# Fitting a nanobody to the active site of a glutaredoxin

A proline stands out in the Cys-Pro-His-Cys motif of this target, a glutaredoxin from Vibrionaceae. The binder is a nanobody, numbered sequentially rather than by an antibody scheme. All structures and binding outcomes here are computed, not measured.

Target: MKRITLYMGPRCPHCEAAKAYLDKKGLRYRVVDTATPKGKKLLAATGSRGVPVICIGDTTLRGFSPKAVEKALKGE

Starting binder: QVQLQESGGGSVQAGGSLKLSCAASGRTFSEYVMGWFRQAPGQDREFVATILTDGSTFYADSVKGRFTISRDNAKNTGYLQMNSLKPEDTAVYYCAANPAAGGGGFDYVIYWGQGTQVTVSS

Computed backbone of the complex, before any changes:
């Protein structure tokens, strides 16, 4: 049971793809809105300078790729 | 920088079809994630569809099964095939693009077209 956090901004095509993918897979996830000061600070703490960022357990994915997400979900 | 221009909008009867195009100029289109958003009068701009650089596609629930996003990187053009159109699909449709590789910093650069009007009559 891995925790999933999606860091996204408004009106971001790549972010919307990530969100749609997670929804299609039926995965539960938390959204961090990087348009807010708190969200920007949380994003910076991940080491990334842009969105989307997807944290799956201990893995931080910069950008969204279906293959990378599937690999992270299967990994230990 | 990249510049985007939509075309293909117009008026159709409910049940009809339209195909929108998004022509990109400037930088290499193949390095960009591309999507379509739409805005009806008095509403916020809403997500319609996205296509990744690897060809993977994603859709808003309201358009699944009716709309198909595609791209032709050789022509630097994205497309939105809209079938089984409904009056609630009436909106200005915007093409949007952003780099697939992170742009650095919090201010993610998104390029937008000027929009093309789609009107669906009952």
């Amino acid at each position: 049971m891995k925790r999933i956090t999606l860091y996204m901004g408004p009106r971001c095509p790549h972010c919307e793809a990530a969100k749609a993918y997670l929804d299609k897979k039926g995965l539960r996830y938390r959204v961090v809105d990087t348009a807010t000061p708190k969200g920007k600070k949380l994003l910076a703490a991940t080491g990334s300078r842009g969105v989307p960022v997807i944290c799956i357990g201990d893995t931080t994915l910069r950008g969204f790729s279906p293959k990378a997400v599937e690999k992270a979900l299967k990994g230990e | 920088q990249v510049q985007l221009q939509e075309s293909g909008g117009g008026s159709v009867q409910a049940g009809g079809s339209l195909k929108l195009s998004c022509a990109a100029s400037g930088r290499t289109f193949s390095e960009y994630v591309m999507g379509w958003f739409r805005q009806a009068p008095g509403q916020d701009r809403e997500f319609v569809a996205t296509i990744l650089t690897d060809g993977s596609t994603f859709y808003a629930d309201s358009v699944k099964g009716r709309f198909t996003i595609s791209r032709d990187n050789a022509k630097n053009t994205g497309y939105l095939q809209m079938n089984s159109l409904k009056p609630e699909d009436t909106a200005v449709y915007y093409c949007a693009a952003n780099p697939a590789a992170g742009g650095g910093g919090f201010d993610y650069v998104i390029y937008w077209g000027q929009g093309t009007q789609v009107t669906v009559s009952s």

At the outset, binder V33, F37, T50, A96 and I110 surround that proline, target P13. Binder F58 lies against the adjoining helix, while CDR3 reaches target V51. Each round mutates the running best, and mutations carry forward only where noted.

## CDR3 and the target's V51 loop

Round 1 makes A to S at position 100, D to S at position 107 and Y to S at position 108. The predicted interaction strengthens, and all three carry forward. Binder Y108 gives up its packing and hydrogen bond with target V51, leaving a serine that brushes target R49. Binder S107 grazes target G50, and position 100 still skims target H14. These light contacts do not explain the gain.

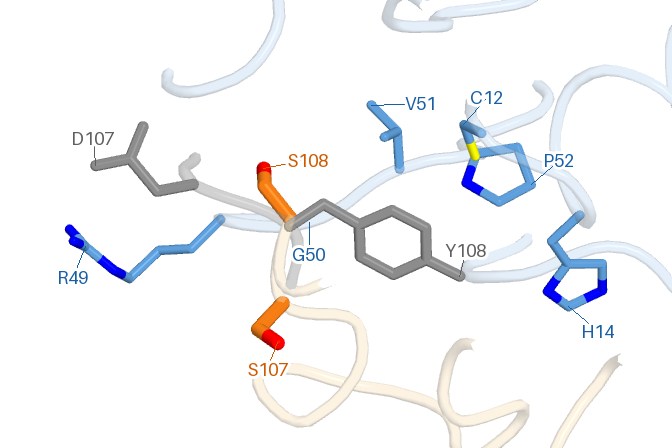
Y to S at position 108 and D to S at position 107, old side chains gray and new ones orange, with target R49, G50 and V51 in blue. The close-ups each come from a single predicted structure, whose polar contacts are dashed; some don't hold up in repeat predictions, and the text doesn't count them.

## Around target P13 and its helix

Round 2 makes V to L at position 33, G to F at position 35 and S to R at position 100. Computed affinity falls far below the running best, with no reliable pose. Binder V33 and G35 normally sit by target P13, so crowding is plausible, though the arginine may contribute.

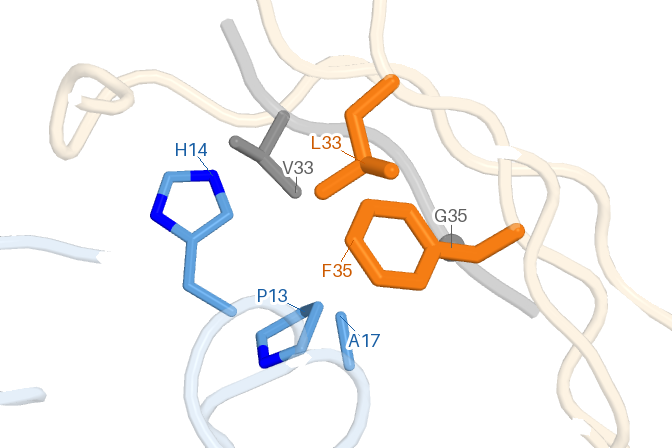
G to F at position 35 and V to L at position 33, with target P13, H14 and A17.

Round 3 makes L to Y at position 52, and predicted binding heads sharply downward. The leucine rests against target F64 and P66, whereas the variant cannot be placed with confidence. This nonpolar patch may not accommodate a longer, hydroxyl-tipped ring.

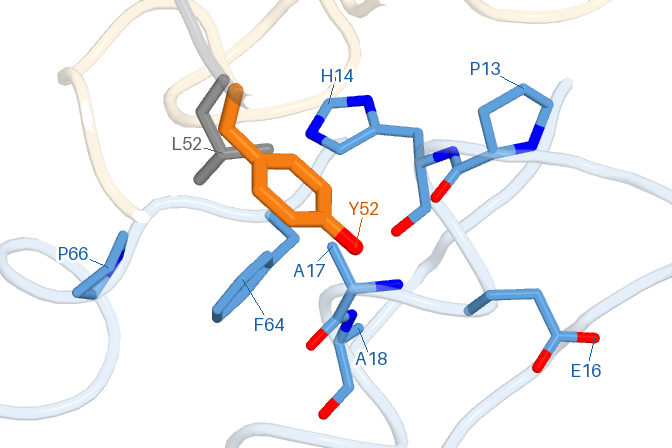
L to Y at position 52, overlaid on the earlier pose, with target F64 and P66.

Round 4 makes V to M at position 33. This binder is expected to hold much more loosely. Methionine keeps valine's contacts with target P13 and H14, but binder T50 loses its packing on P13 and its hydrogen bond to that residue's backbone. The longer chain probably nudges the surfaces apart.

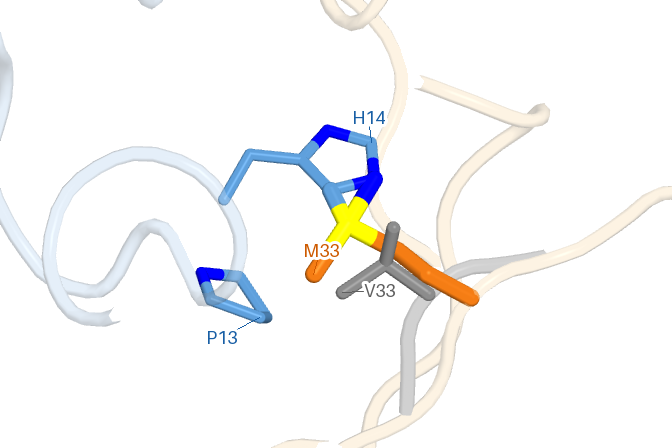
V to M at position 33, with target P13 and H14.

Round 5 makes N to M at position 98. The variant is predicted to bind far more tightly than the running best, and replaces it. By this stage the asparagine only grazes target P13, H14 and V51, while methionine settles against C12, P13 and H14. Binder S108 gains a hydrogen bond to the target's V51 backbone, although binder V33 stops packing against target P13. A flexible, nonpolar chain seems well suited to the motif's sulfur and rings.

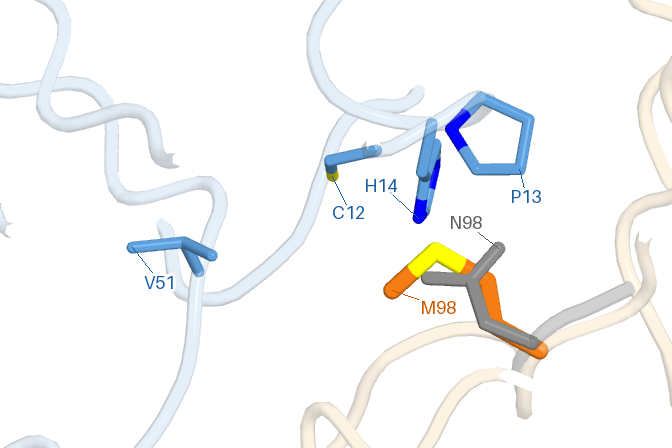
N to M at position 98, with target C12, P13, H14 and V51.

## The CDR3 loop and the binder surface beside it

Round 6 makes P to Y at position 99, A to G at position 101 and F to V at position 106. The modeled complex is destabilized, and the pose changes. Binder position 106 leaves target G50, V51 and R62, position 101 loosens against target G63, and position 99 loses its faint contact with target H14. No single mutation can be blamed.

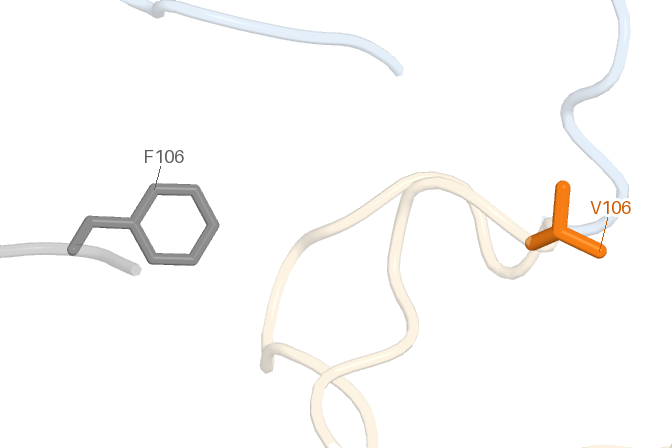
F to V at position 106, with the old binder overlaid on the new pose.

Round 7 makes T to G at position 50, D to E at position 54 and F to D at position 106. The predicted interaction weakens. Glycine loses threonine's hydrogen bond to target P13 and its packing against P13 and A17. Aspartate keeps none of phenylalanine's contacts, while position 54 still just grazes target P66. Either lost foothold could account for the decline.

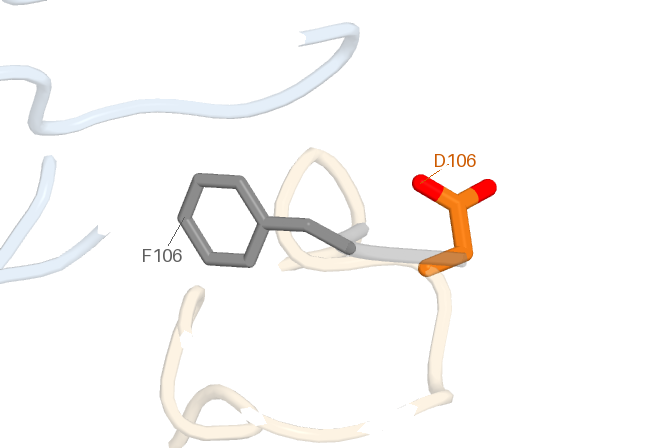
F to D at position 106, with the old binder superimposed on the new pose.

Round 8 makes D to F at position 54, A to M at position 96 and I to E at position 110. Computed affinity drops steeply, and no dependable pose emerges. Binder I110 normally covers target C12 and P13, with binder A96 nearby and D54 out by target P66. Added charge or bulk beside P13 is a likely cause.

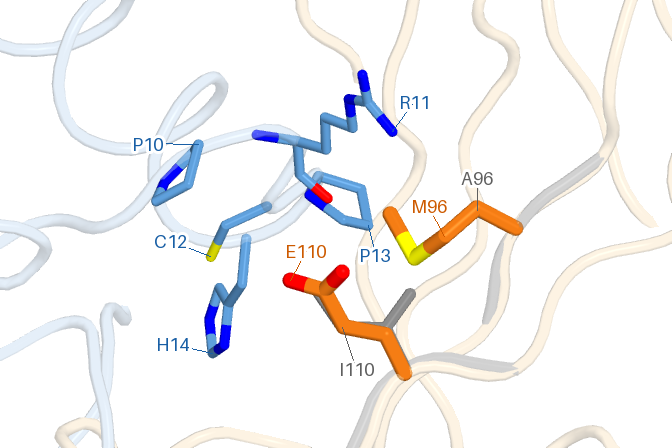
I to E at position 110 and A to M at position 96, on the earlier pose, with target R11, C12 and P13.

Round 9 makes E to N at position 31, M to E at position 98 and F to Y at position 106. Predicted binding moves a long way down. Binder E98 hydrogen-bonds to target H14 but leaves target C12. Target V51 loses both its packing with position 106 and its bond from binder S108, and position 31 stays out of contact. The new bonds may not repay the lost packing and the cost of burying a charge.

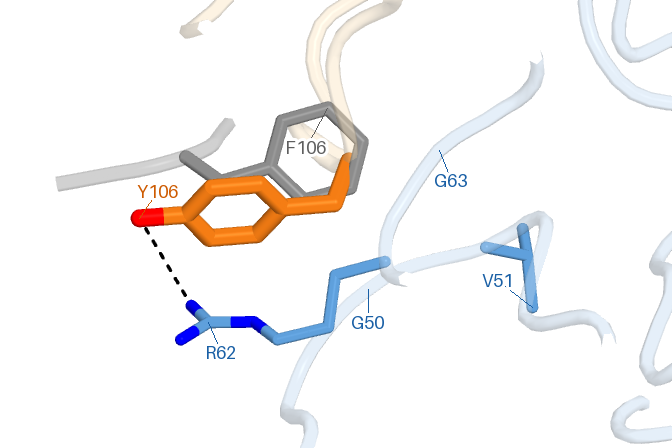
F to Y at position 106, the old binder laid on the new pose, with target G50, V51 and R62.

Round 10 makes G to E at position 35, S to T at position 100 and G to S at position 103. The expected grip is much looser, with no trustworthy pose. Beforehand, binder G35 skims target P13, binder S100 skims target H14, and G103 has no lasting contact. Position 35 may lack room for a side chain, as in round 2, but neither round isolates it.

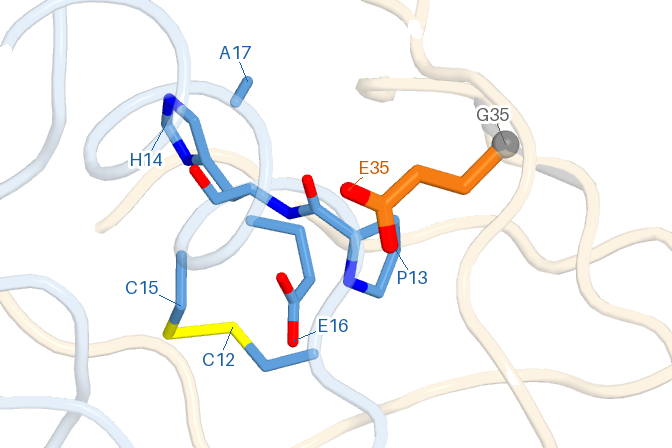
G to E at position 35, on the earlier pose, with target P13, H14 and E16.

Round 11 makes L to F at position 52, F to S at position 58 and F to W at position 106. Modeled binding is far weaker than for the running best, and the placement is uncertain. All three original side chains pack against the target, F58 across target A17, A20, Y21 and F64, so any of these mutations could be responsible.

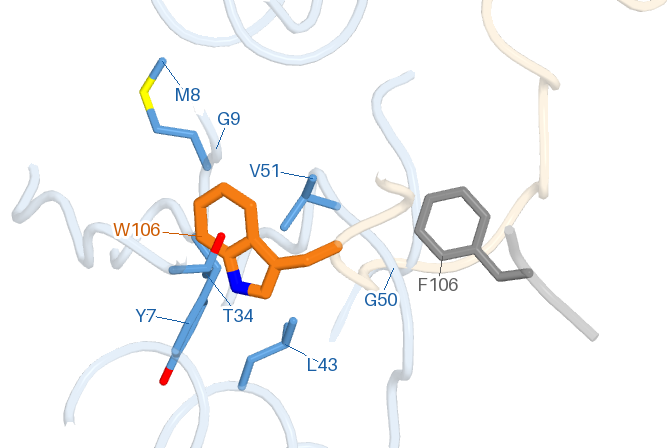
F to W at position 106, on the earlier pose, with target G50 and V51.

Round 12 makes M to I at position 34, A to G at position 101 and F to V at position 106. The modeled complex is stabilized, and this becomes the running best. Valine keeps phenylalanine's contacts with target G50, V51 and R62. Position 101 leaves target G63, and position 34 remains out of contact.

The new hydrogen bonds come from the binder's backbone: G104 to the backbone of target F64, G105 to target H14, and S107 to the backbone of target V51, taking over from binder S108. Smaller residues may let the loop lie closer. Round 6 shares two of these mutations, which suggests that Y99 hurts there, I34 helps here, or both.

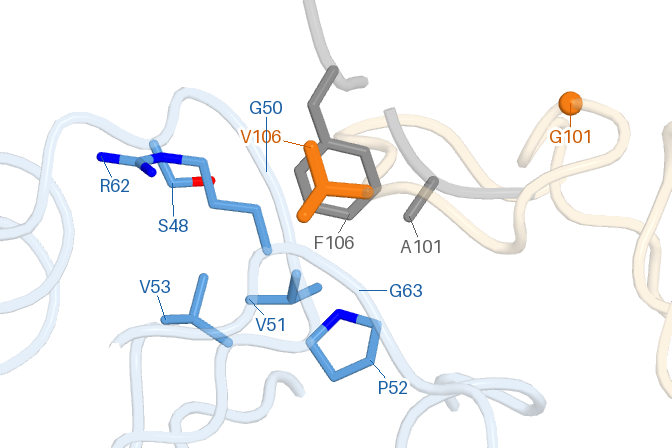
F to V at position 106 and A to G at position 101, the old binder laid on the new pose, with target G50, V51, R62 and G63.

## Both flanks of the cysteine motif

Round 13 makes S to L at position 100, S to N at position 108 and I to F at position 110. The predicted interaction weakens greatly. Leucine meets target H14, asparagine bonds to the target's R49 backbone, and position 110 trades target P13 for R11. Meanwhile binder A96 loses target P13, and binder G104 loses its bond to target F64. The local gains apparently come at the expense of the overall fit.

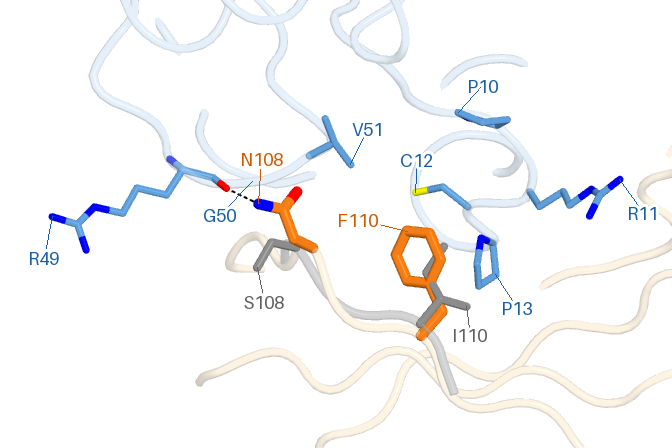
I to F at position 110 and S to N at position 108, with target R11, C12, P13 and R49.

Round 14 makes F to Y at position 58, M to E at position 98 and V to Y at position 106. Computed affinity declines severely. Both tyrosines keep the existing packing, and Y106 adds bonds to the target backbone at R49 and G50. However, E98 again swaps target C12 for hydrogen bonds with H14, and binder T50 and A96 lose target P13. Glutamate is a suspect, as in round 9, though both rounds also introduce Y106.

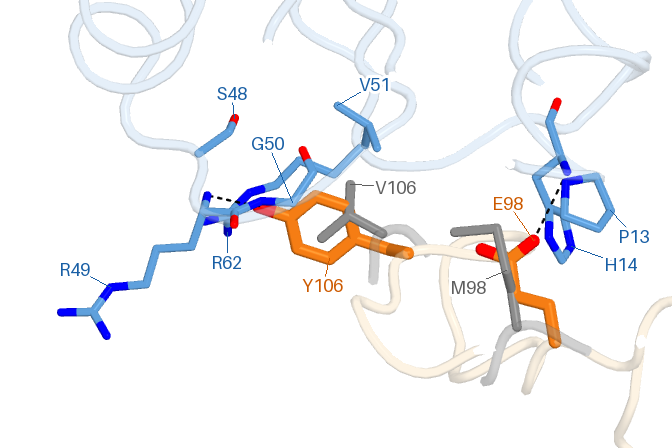
V to Y at position 106 and M to E at position 98, with target P13, H14, R49 and G50.

Round 15 makes V to F at position 33, G to A at position 101 and S to P at position 107. Predicted binding plunges, leaving no credible pose. Proline lacks the amide hydrogen that binder S107 may need to pair with target V51, and phenylalanine could crowd target H14. Binder G101 has no stable contact to lose.

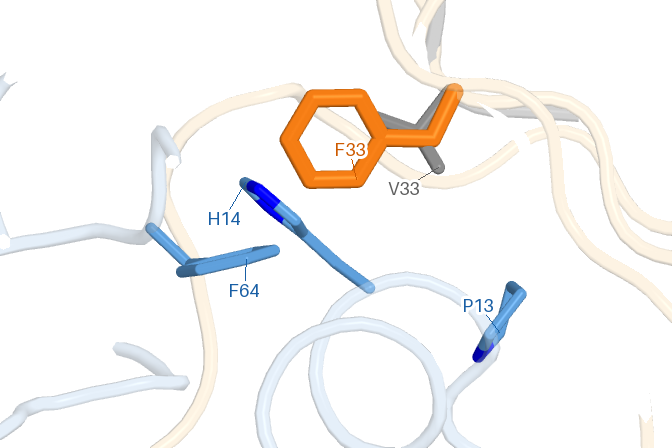
V to F at position 33, on the earlier pose, with target P13, H14 and F64.

## The helix face and the patch at target G50

Round 16 makes F to L at position 58. This binder is expected to hold far more loosely, and its position is unresolved. Leucine is still hydrophobic, so spanning target A17, A20, Y21 and F64 probably takes a broad, flat ring.

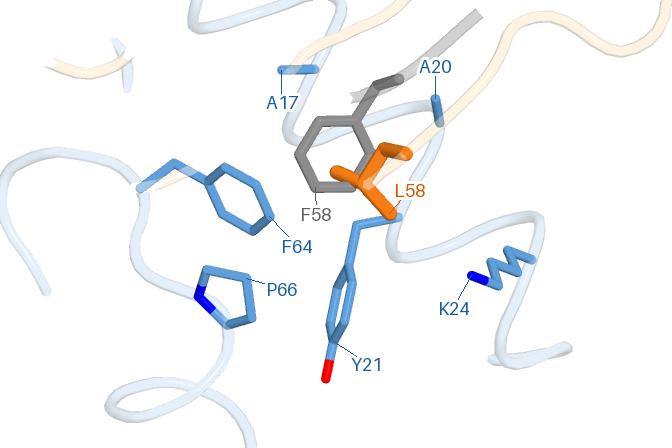
F to L at position 58, with target A17, A20, Y21 and F64.

Round 17 makes V to M at position 106. The variant is predicted to bind less tightly than the running best. Valine's packing gives way to glancing contact with target R49 and G50, and the backbone bonds from binder G104, G105 and S107 disappear. The longer side chain seems to unseat the loop.

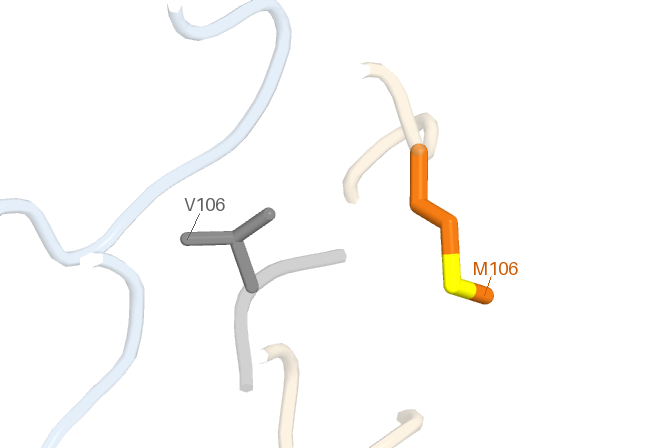
V to M at position 106, with the old binder overlaid on the new pose.

Round 18 makes F to S at position 58. The modeled complex is heavily destabilized, without a reliable pose. Small, polar serine presumably cannot cover the target's helix face and F64. This mutation alone could also account for round 11.

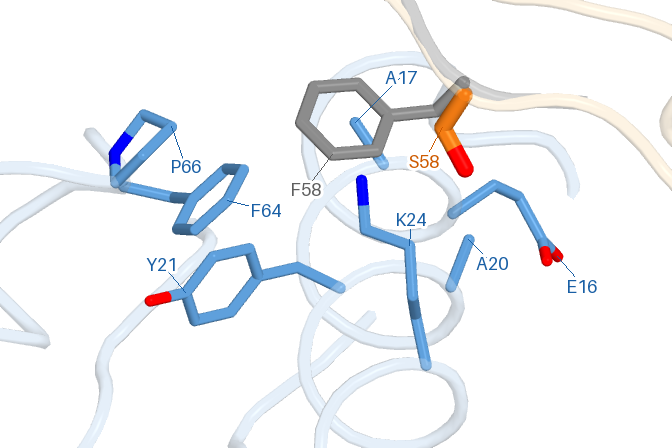
F to S at position 58, on the earlier pose, with target A17, A20, Y21 and F64.

Round 19 makes V to Y at position 106, and the predicted interaction weakens. Like methionine, tyrosine only brushes target R49 and G50, and the same backbone bonds vanish. Rings can pack here, as earlier designs show, but compact valine appears to support this loop arrangement better.

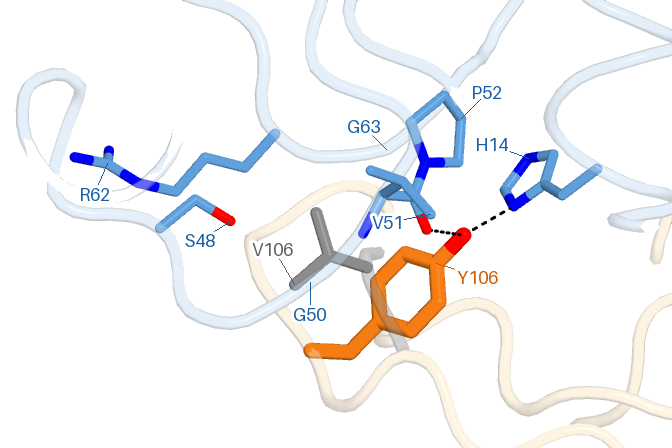
V to Y at position 106, with target G50, V51 and R62.

## The whole interface

The overall best is the round 12 design, which has a confidently modeled interface and is predicted to bind far better than the start. It carries I34, M98, S100, G101, V106, S107 and S108.

Final binder: QVQLQESGGGSVQAGGSLKLSCAASGRTFSEYVIGWFRQAPGQDREFVATILTDGSTFYADSVKGRFTISRDNAKNTGYLQMNSLKPEDTAVYYCAAMPSGGGGGVSSVIYWGQGTQVTVSS

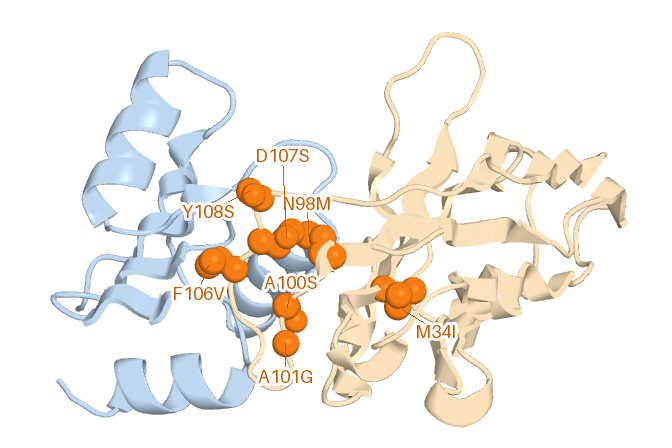
The final complex, target pale blue and binder pale orange, with side chains that differ from the start as orange spheres.

The predictions favor a snug, mostly nonpolar enclosure around target C12, P13 and H14: methionine at binder position 98 and valine at 33, alongside the retained F37, T50, A96 and I110. Against the target's helix face and F64, they favor phenylalanine at 58 and leucine at 52. At target G50, V51 and R62, they favor valine at 106, in a loop whose backbone can hydrogen-bond to the target.

They argue against extra bulk at binder positions 33 and 52, losing the ring at 58, and longer side chains at 106 in the final loop. Bulk at 35 or 96, negative charge at 98 or 110, and proline at 107 also look unfavorable, though only combined mutations support that. Added hydrogen bonds are not favored when they cost packing around target P13.